The target is a JAB domain-containing protein from Comamonadaceae.

Target sequence: MKFALPGAEWSLQFDEAAVSMLQRRMQRWSRSKESVGQLFTNDLTASTIVISKVTSLKARRASWSSVAFDPIEAMRQRQDLLQEGLYCIGLWHTHPEAMPTPSGTDERLAADHARAAISVLNGFAFVIVGNRPFPEGWYVGFHDTARFLKADFSRS

Starting minibinder sequence: RRHRISAGLALIFIKEFLFQFPGPGAKELMAELEKIYKEDDDDDDEEADNKKAERMIKLFEEKYVKPNPSPKAEKFLKMLKEMAQ

Structure prediction before any mutation:
């Protein structure tokens, strides 16, 4: 289940378990609980980066002064999974919209991560799970330090 | 315009650096950074959060970068300072 980046030599792929887990977290109604978490891969050097592990974080109300999740919990997950050879390559969260698009806050968060990891990562992925089934209900974006690009779903 | 790094992200990025490049006092510094992050302030106060991030970056400079200079640490510190402006 592959998403291609315009003009890039690499792509993002979600394995079936990752898709299933994210679909189960769908925020069907605007008053339902928002979900948020992290995306992991076991190979940063491949031309197709496979999202093979998805985690959840306790969601927090986003504000000017805080992220939508506990950074201490997020860092603990990254450190623990690194012991298993898994690298954080992105974030995900849910929106109660049919066809979600990233907010300015989402784009800035992705940009900050891409800049911070420029020597290690080719960029940072950001997935928004809307209230329609995969793939139509998903927004998949990637920030490469210069631009935040929408990745397009590939049928193959 | 001016996007300034949040204290939460500053905590994540500095701790990731210290985990990759440990050195004398790195564990103590990580604990000090968490303590700064946990200080009571209004979650809606962007100025307080930005000042918290600046304090964390200054602490990283004073406790790690100055005692353990390296091209990687200096480049990372410069990037953090730019993100905090």
């Amino acid at each position: 289940m592959k998403f291609a980046l315009p003009g890039a030599e690499w792509s993002l792929q979600f394995d079936e378990a990752a898709v299933s887990m994210l679909q189960r977290r769908m925020q069907r109604w605007s008053r339902s609980k928002e979900s948020v978490g992290q995306l992991f891969t076991n190979d940063l050097t491949a031309s197709t980066i496979v999202i093979s592990k998805v985690t959840s974080l306790k969601a927090r109300r986003a504000s000017w002064s805080s992220v939508a999740f506990d950074p201490i919990e997020a860092m603990r997950q990254r450190q623990d999974l690194l012991q298993e050879g898994l690298y954080c390559i992105g974030l995900w969260h849910t929106h109660p919209e049919a066809m979600p698009t990233p907010s300015g806050t989402d784009e800035r968060l992705a940009a900050d991560h891409a800049r911070a990891a420029i020597s290690v990562l080719n960029g940072f992925a950001f997935v928004i799970v809307g209230n329609r089934p995969f793939p139509e209900g998903w927004y998949v974006g990637f920030h490469d330090t210069a631009r935040f690009l929408k990745a397009d779903f590939s049928r193959s | 315009r001016r996007h300034r790094i949040s204290a939460g992200l500053a905590l994540i990025f500095i701790k990731e650096f210290l985990f990759q490049f440990p050195g004398p006092g790195a564990k103590e510094l990580m604990a000090e950074l968490e303590k700064i992050y946990k200080e009571d302030d209004d979650d809606d106060d962007e100025e307080a959060d930005n000042k918290k991030a600046e304090r964390m970056i200054k602490l990283f400079e004073e406790k790690y970068v100055k005692p353990n200079p390296s091209p990687k640490a200096e480049k990372f510190l410069k990037m953090l300072k730019e993100m905090a402006q």

All structures and effects on binding described here were computed rather than measured.

## Mutant 1: p.Glu16Asp

Judged against the starting design, the p.Glu16Asp mutant's predicted hold on the target was firmer. In the binder's first helix, Glu16 had rested against target Met75 and formed a salt bridge with target Arg78. Aspartate, one methylene shorter, kept both interactions and also packed against Arg78.

Binder Ile12 gained contact with target Phe69 and Met75, and binder Phe19 with Met75. Meanwhile, binder His3 and Asp43 lost hydrogen bonds to target Asp112 and Ser63, respectively, and binder Leu9 left Asp112. In this background, the shorter acid may have let the helix settle better around Met75. The mutant became the working design.

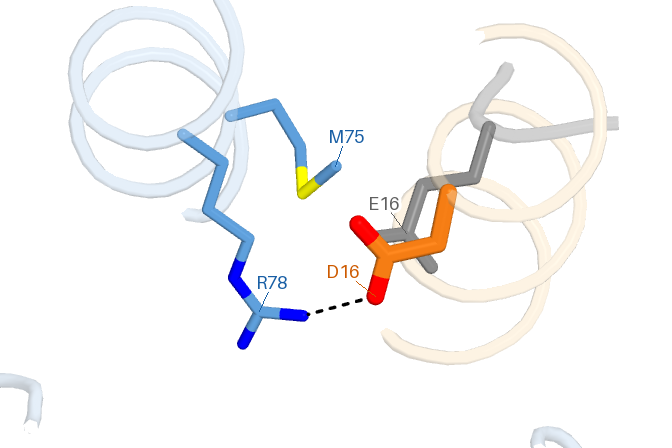
The p.Glu16Asp site, with the old side chain in gray, the new one in orange, and target Met75 and Arg78 in blue. These views use one predicted model apiece and draw its polar contacts as dashes; the description keeps to bonds found in a majority of the models.

## Mutant 2: p.Phe76Val

With p.Phe76Val, predicted affinity was greatly diminished versus the working design. Phe76, in the binder's fourth helix, had lain against target Ala116, whereas valine made no lasting target contact. Binder His3 and Leu9 recovered their interactions with target Asp112, but binder Asp16 lost its salt bridge and Phe19 left target Met75. Such distant changes suggest that the large ring both covered Ala116 and helped position the first helix. Phe76 was retained.

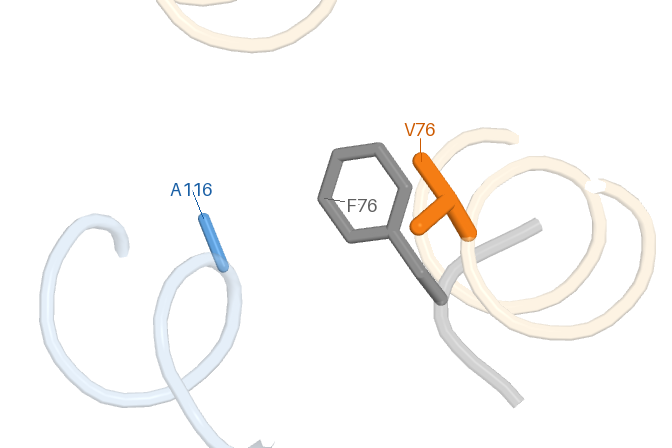
The p.Phe76Val site with target Ala116.

## Mutant 3: p.Arg1Ser and p.Phe19Leu

After p.Arg1Ser and p.Phe19Leu, the binder was predicted to hold the target more tightly than the working design did. At the binder's N-terminus, Arg1 had made no stable target contact, while serine touched target Arg108. In the first helix, Phe19 had reached target Met75, Arg78, Gln79 and Leu82, of which leucine kept only Gln79.

Removing a positive charge near Arg108 may have eased repulsion, or leucine may have fitted the target helix more comfortably. Neither mutation was tested alone, so neither can be given the credit. Both were carried forward.

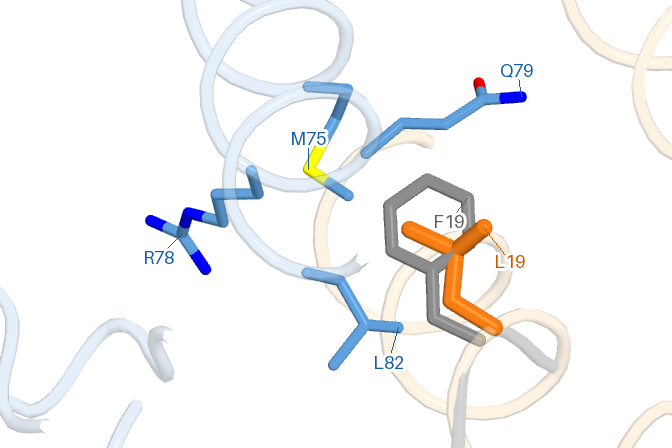
The p.Phe19Leu site with target Met75, Arg78, Gln79 and Leu82.

## Mutant 4: p.Ile14Val

Computed affinity after p.Ile14Val was essentially unchanged. Although position 14 lies in the binder's first helix, neither isoleucine nor valine engaged the target consistently, which probably explains why trimming one carbon mattered so little. The working design kept Ile14.

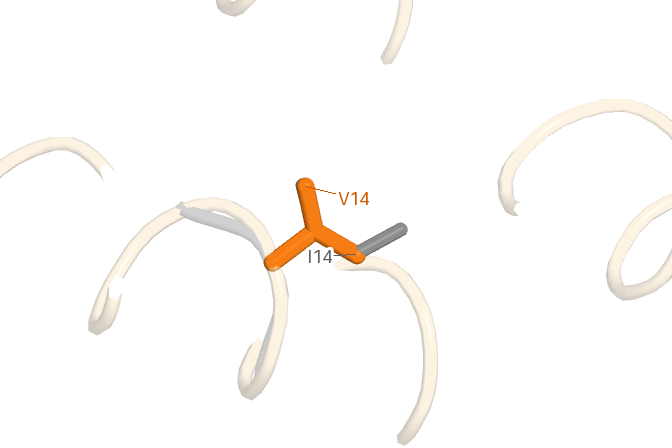
The p.Ile14Val site, with no target residue near enough to be drawn.

## Mutant 5: p.Glu46Tyr

For the binder carrying p.Glu46Tyr, modelled association with the target was on par with the working design. Glu46, in the binder's third helix, had leaned on Trp64 in a target loop, and tyrosine did the same. The aromatic ring found no new partner and apparently offered no more than glutamate's aliphatic stem. The mutation was set aside.

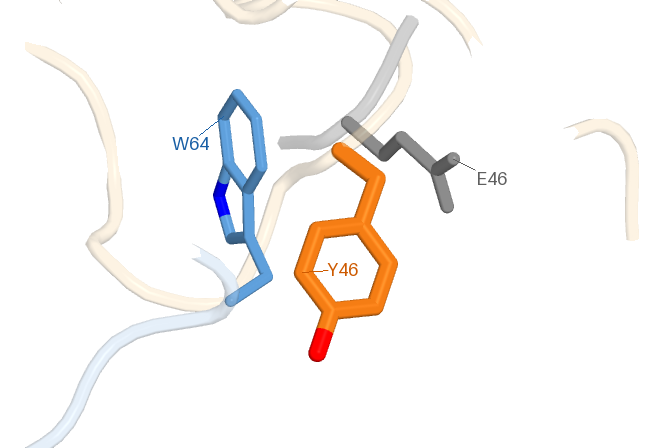
The p.Glu46Tyr site with target Trp64.

## Mutant 6: p.Gln20His

Compared with the working design, the p.Gln20His mutant had a firmer predicted grip on the target. Gln20, at the end of the binder's first helix, had touched target Val120. Histidine preserved that contact and added target Tyr87, perhaps because its flat ring suited these aromatic and aliphatic neighbors better than a flexible amide did.

Binder Leu11, Leu19 and Phe21 also picked up contacts with target Pro71, Arg78 and Ser119, respectively. His20 joined the working design.

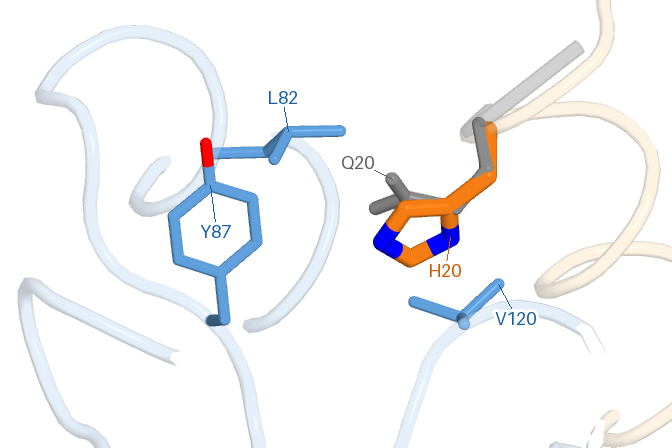
The p.Gln20His site with target Leu82, Tyr87 and Val120.

## Mutant 7: p.Glu46Ile

With p.Glu46Ile, the working design's predicted affinity was retained. Isoleucine sat against target Trp64 as glutamate had, so added hydrophobicity brought no evident benefit. Elsewhere, the salt bridge between binder Glu82 and target Arg115 disappeared without a net penalty, hinting that it was dispensable. Glu46 stayed.

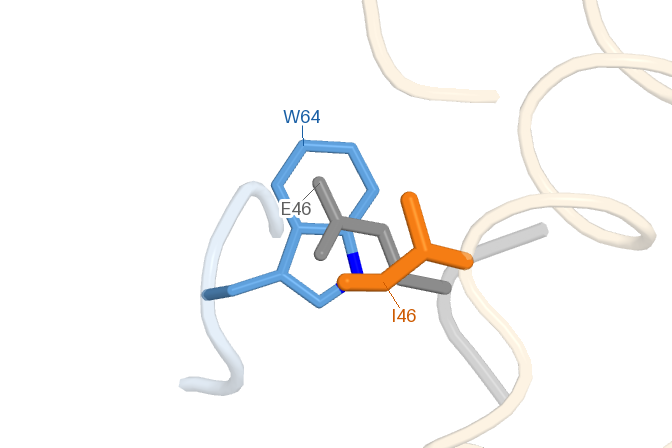
The p.Glu46Ile site with target Trp64.

## Mutant 8: p.Leu19Ala

After p.Leu19Ala, the binder was expected to hold the target more loosely than the working design did. Binder Leu19 had packed against target Arg78 and Gln79, but alanine only grazed Gln79 and Leu82. Although binder His20 gained contact with Leu82, binder Asp16 lost its salt bridge to Arg78.

A methyl group was probably too small to cover this patch or steady the arginine, as leucine and phenylalanine may both have done. Leu19 was kept.

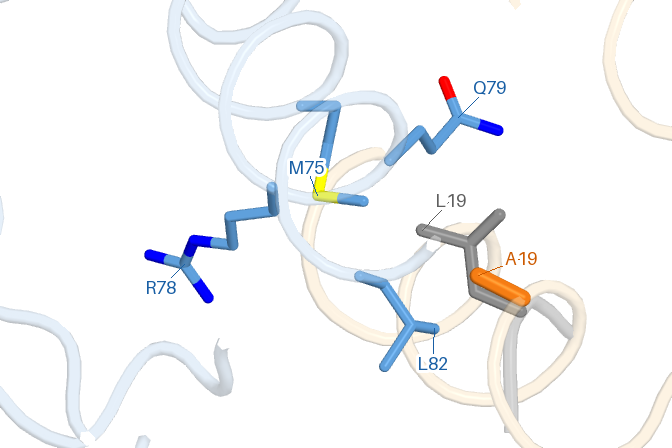
The p.Leu19Ala site with target Met75, Arg78, Gln79 and Leu82.

## Mutant 9: p.Met30Lys

Predicted affinity following p.Met30Lys stayed about the same. Met30, in the binder's second helix, had no persistent target contact, and lysine merely brushed target Gln79. Binder Leu19 gained contact with target Leu82, while binder Lys72 parted from target Ser119. Position 30 seemed peripheral enough to accept a charge, and the mutation was not adopted.

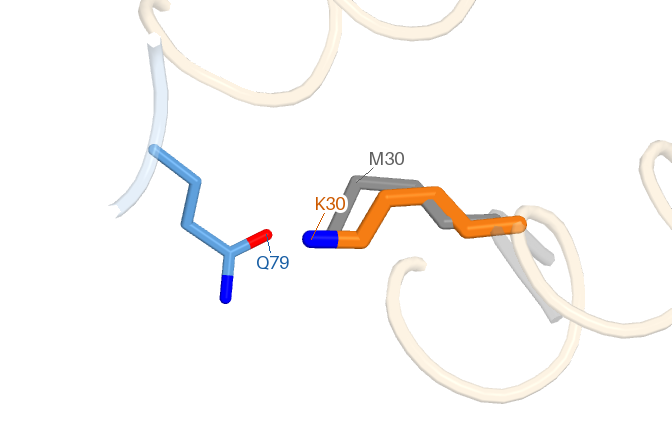
The p.Met30Lys site with target Gln79.

## Mutant 10: p.Met79Asp

For the p.Met79Asp mutant, computed association was comparable to that of the working design. Met79, in the binder's fourth helix, had lain across target Arg115 and Ala116. Aspartate gave up Ala116 but stayed against Arg115 and formed a salt bridge with it. Binder Met83 now reached Ala116, and binder Asp43 gained a backbone hydrogen bond to target Ser65.

The new interactions may only have offset the lost packing and the cost of stripping water from a charge. Met79 remained.

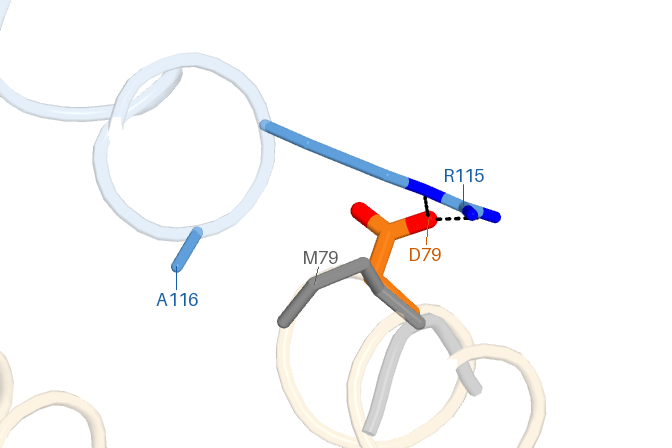
The p.Met79Asp site with target Arg115 and Ala116.

## Mutant 11: p.Lys15Leu

Set against the working design, the p.Lys15Leu mutant's modelled hold was neither firmer nor looser. Lysine and leucine both met target Met75 from the binder's first helix, suggesting that this contact relied on side-chain carbons rather than charge. Binder Leu11 lost touch with target Pro71. The working design kept Lys15.

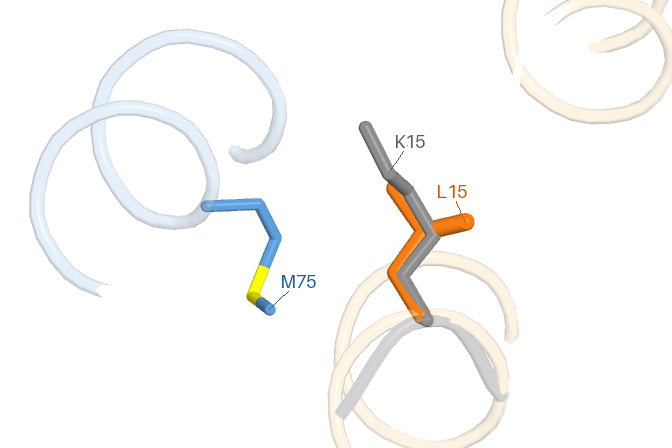
The p.Lys15Leu site with target Met75.

## Mutant 12: p.Glu46Asn

The p.Glu46Asn mutation left predicted affinity at the level of the working design. Asparagine contacted target Trp64, like glutamate, tyrosine and isoleucine before it. With acidic, aromatic, aliphatic and amide side chains performing alike, binder position 46 appeared largely indifferent to chemistry. Glu46 was again retained.

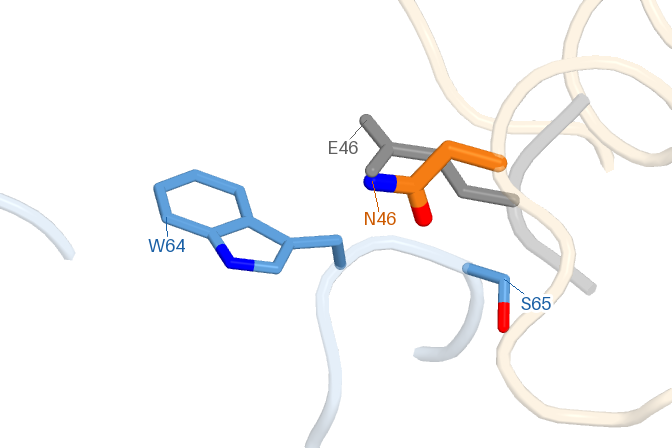
The p.Glu46Asn site with target Trp64 and Ser65.

## Mutant 13: p.Lys15Glu and p.Asp16Glu

After p.Lys15Glu and p.Asp16Glu, the binder was predicted to hold on about as tightly as the working design. Binder Glu15 still touched target Met75 despite the charge reversal. Binder Glu16 maintained the salt bridge to target Arg78 but lacked aspartate's contact with Met75.

Restoring Glu16 might have been expected to undo the gain of mutant 1. Glu15 may have compensated, or the mutations adopted since may have made the acid's length less important, but this pair could not distinguish those explanations. Neither mutation was carried forward.

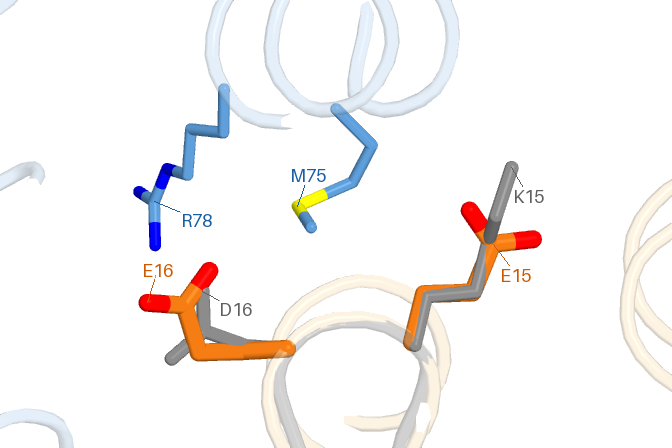
The p.Lys15Glu and p.Asp16Glu sites with target Met75 and Arg78.

## Mutant 14: p.Leu9His

Modelled affinity for the target after p.Leu9His was effectively unchanged. Leu9, in the binder's first helix, had nestled against target Val67 and Leu109, and histidine reached the same residues. Its ring apparently supplied adequate packing despite being more polar. Leu9 stayed.

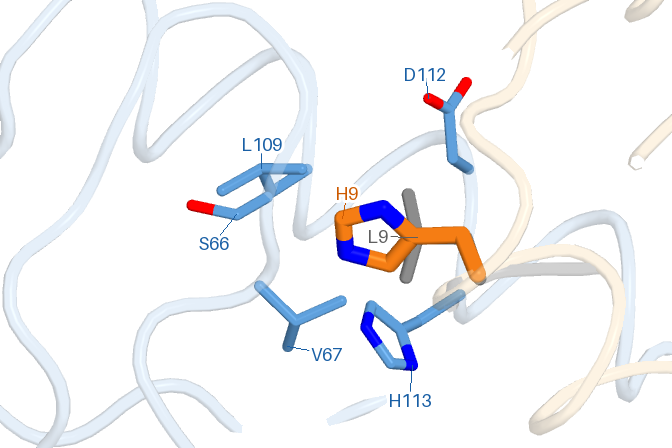
The p.Leu9His site with target Ser66, Val67, Leu109, Asp112 and His113.

## Mutant 15: p.Tyr37Trp

For the binder bearing p.Tyr37Trp, predicted association was level with the working design. Tyr37, in the binder's second helix, had hydrogen-bonded to target Arg60 and rested on target Pro71 and Ile72. Tryptophan kept the nonpolar contacts and packed against Arg60 in place of the hydrogen bond, seemingly an even exchange. The mutation was not adopted.

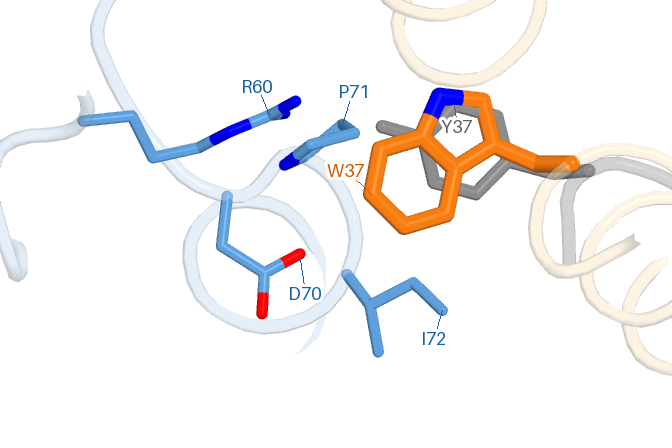
The p.Tyr37Trp site with target Arg60, Asp70, Pro71 and Ile72.

## The final design

The best design overall was mutant 6, which combined p.Arg1Ser, p.Glu16Asp, p.Phe19Leu and p.Gln20His. Its predicted binding was far better than that of the starting design, and its interface was modelled with confidence.

Final sequence: SRHRISAGLALIFIKDFLLHFPGPGAKELMAELEKIYKEDDDDDDEEADNKKAERMIKLFEEKYVKPNPSPKAEKFLKMLKEMAQ

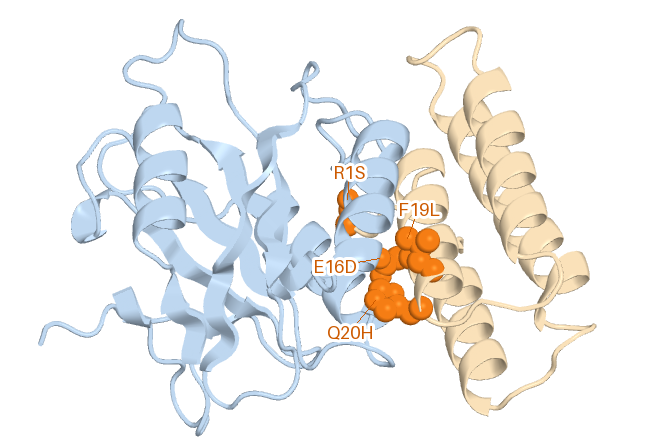
The whole final complex, with the target in pale blue, the binder in pale orange, and side chains that differ from the start as orange spheres.

## What this target wants from a binder

In the predictions, the binder's first helix carried much of the interface. Its Leu9 met target Val67 and Leu109, its Ile12 met target Phe69, Pro71 and Met75, and its Phe13 met target Asp112, His113 and Ala116, although Ile12 and Phe13 were never varied.

The predictions favored an acid at binder position 16 facing target Arg78, with aspartate ahead when compared alone, and histidine at position 20 against target Tyr87 and Val120. They also favored binder Leu19 beside target Arg78 and Gln79, introduced together with Ser1, and the bulky binder Phe76 over target Ala116.

The changes to avoid were shrinking binder position 76 to valine or position 19 to alanine, both of which weakened predicted binding and coincided with loss of the salt bridge to target Arg78. Binder positions 9, 14, 15, 30, 37, 46 and 79 tolerated the substitutions tried, but extra hydrophobicity, a larger ring or a new salt bridge there brought no predicted gain.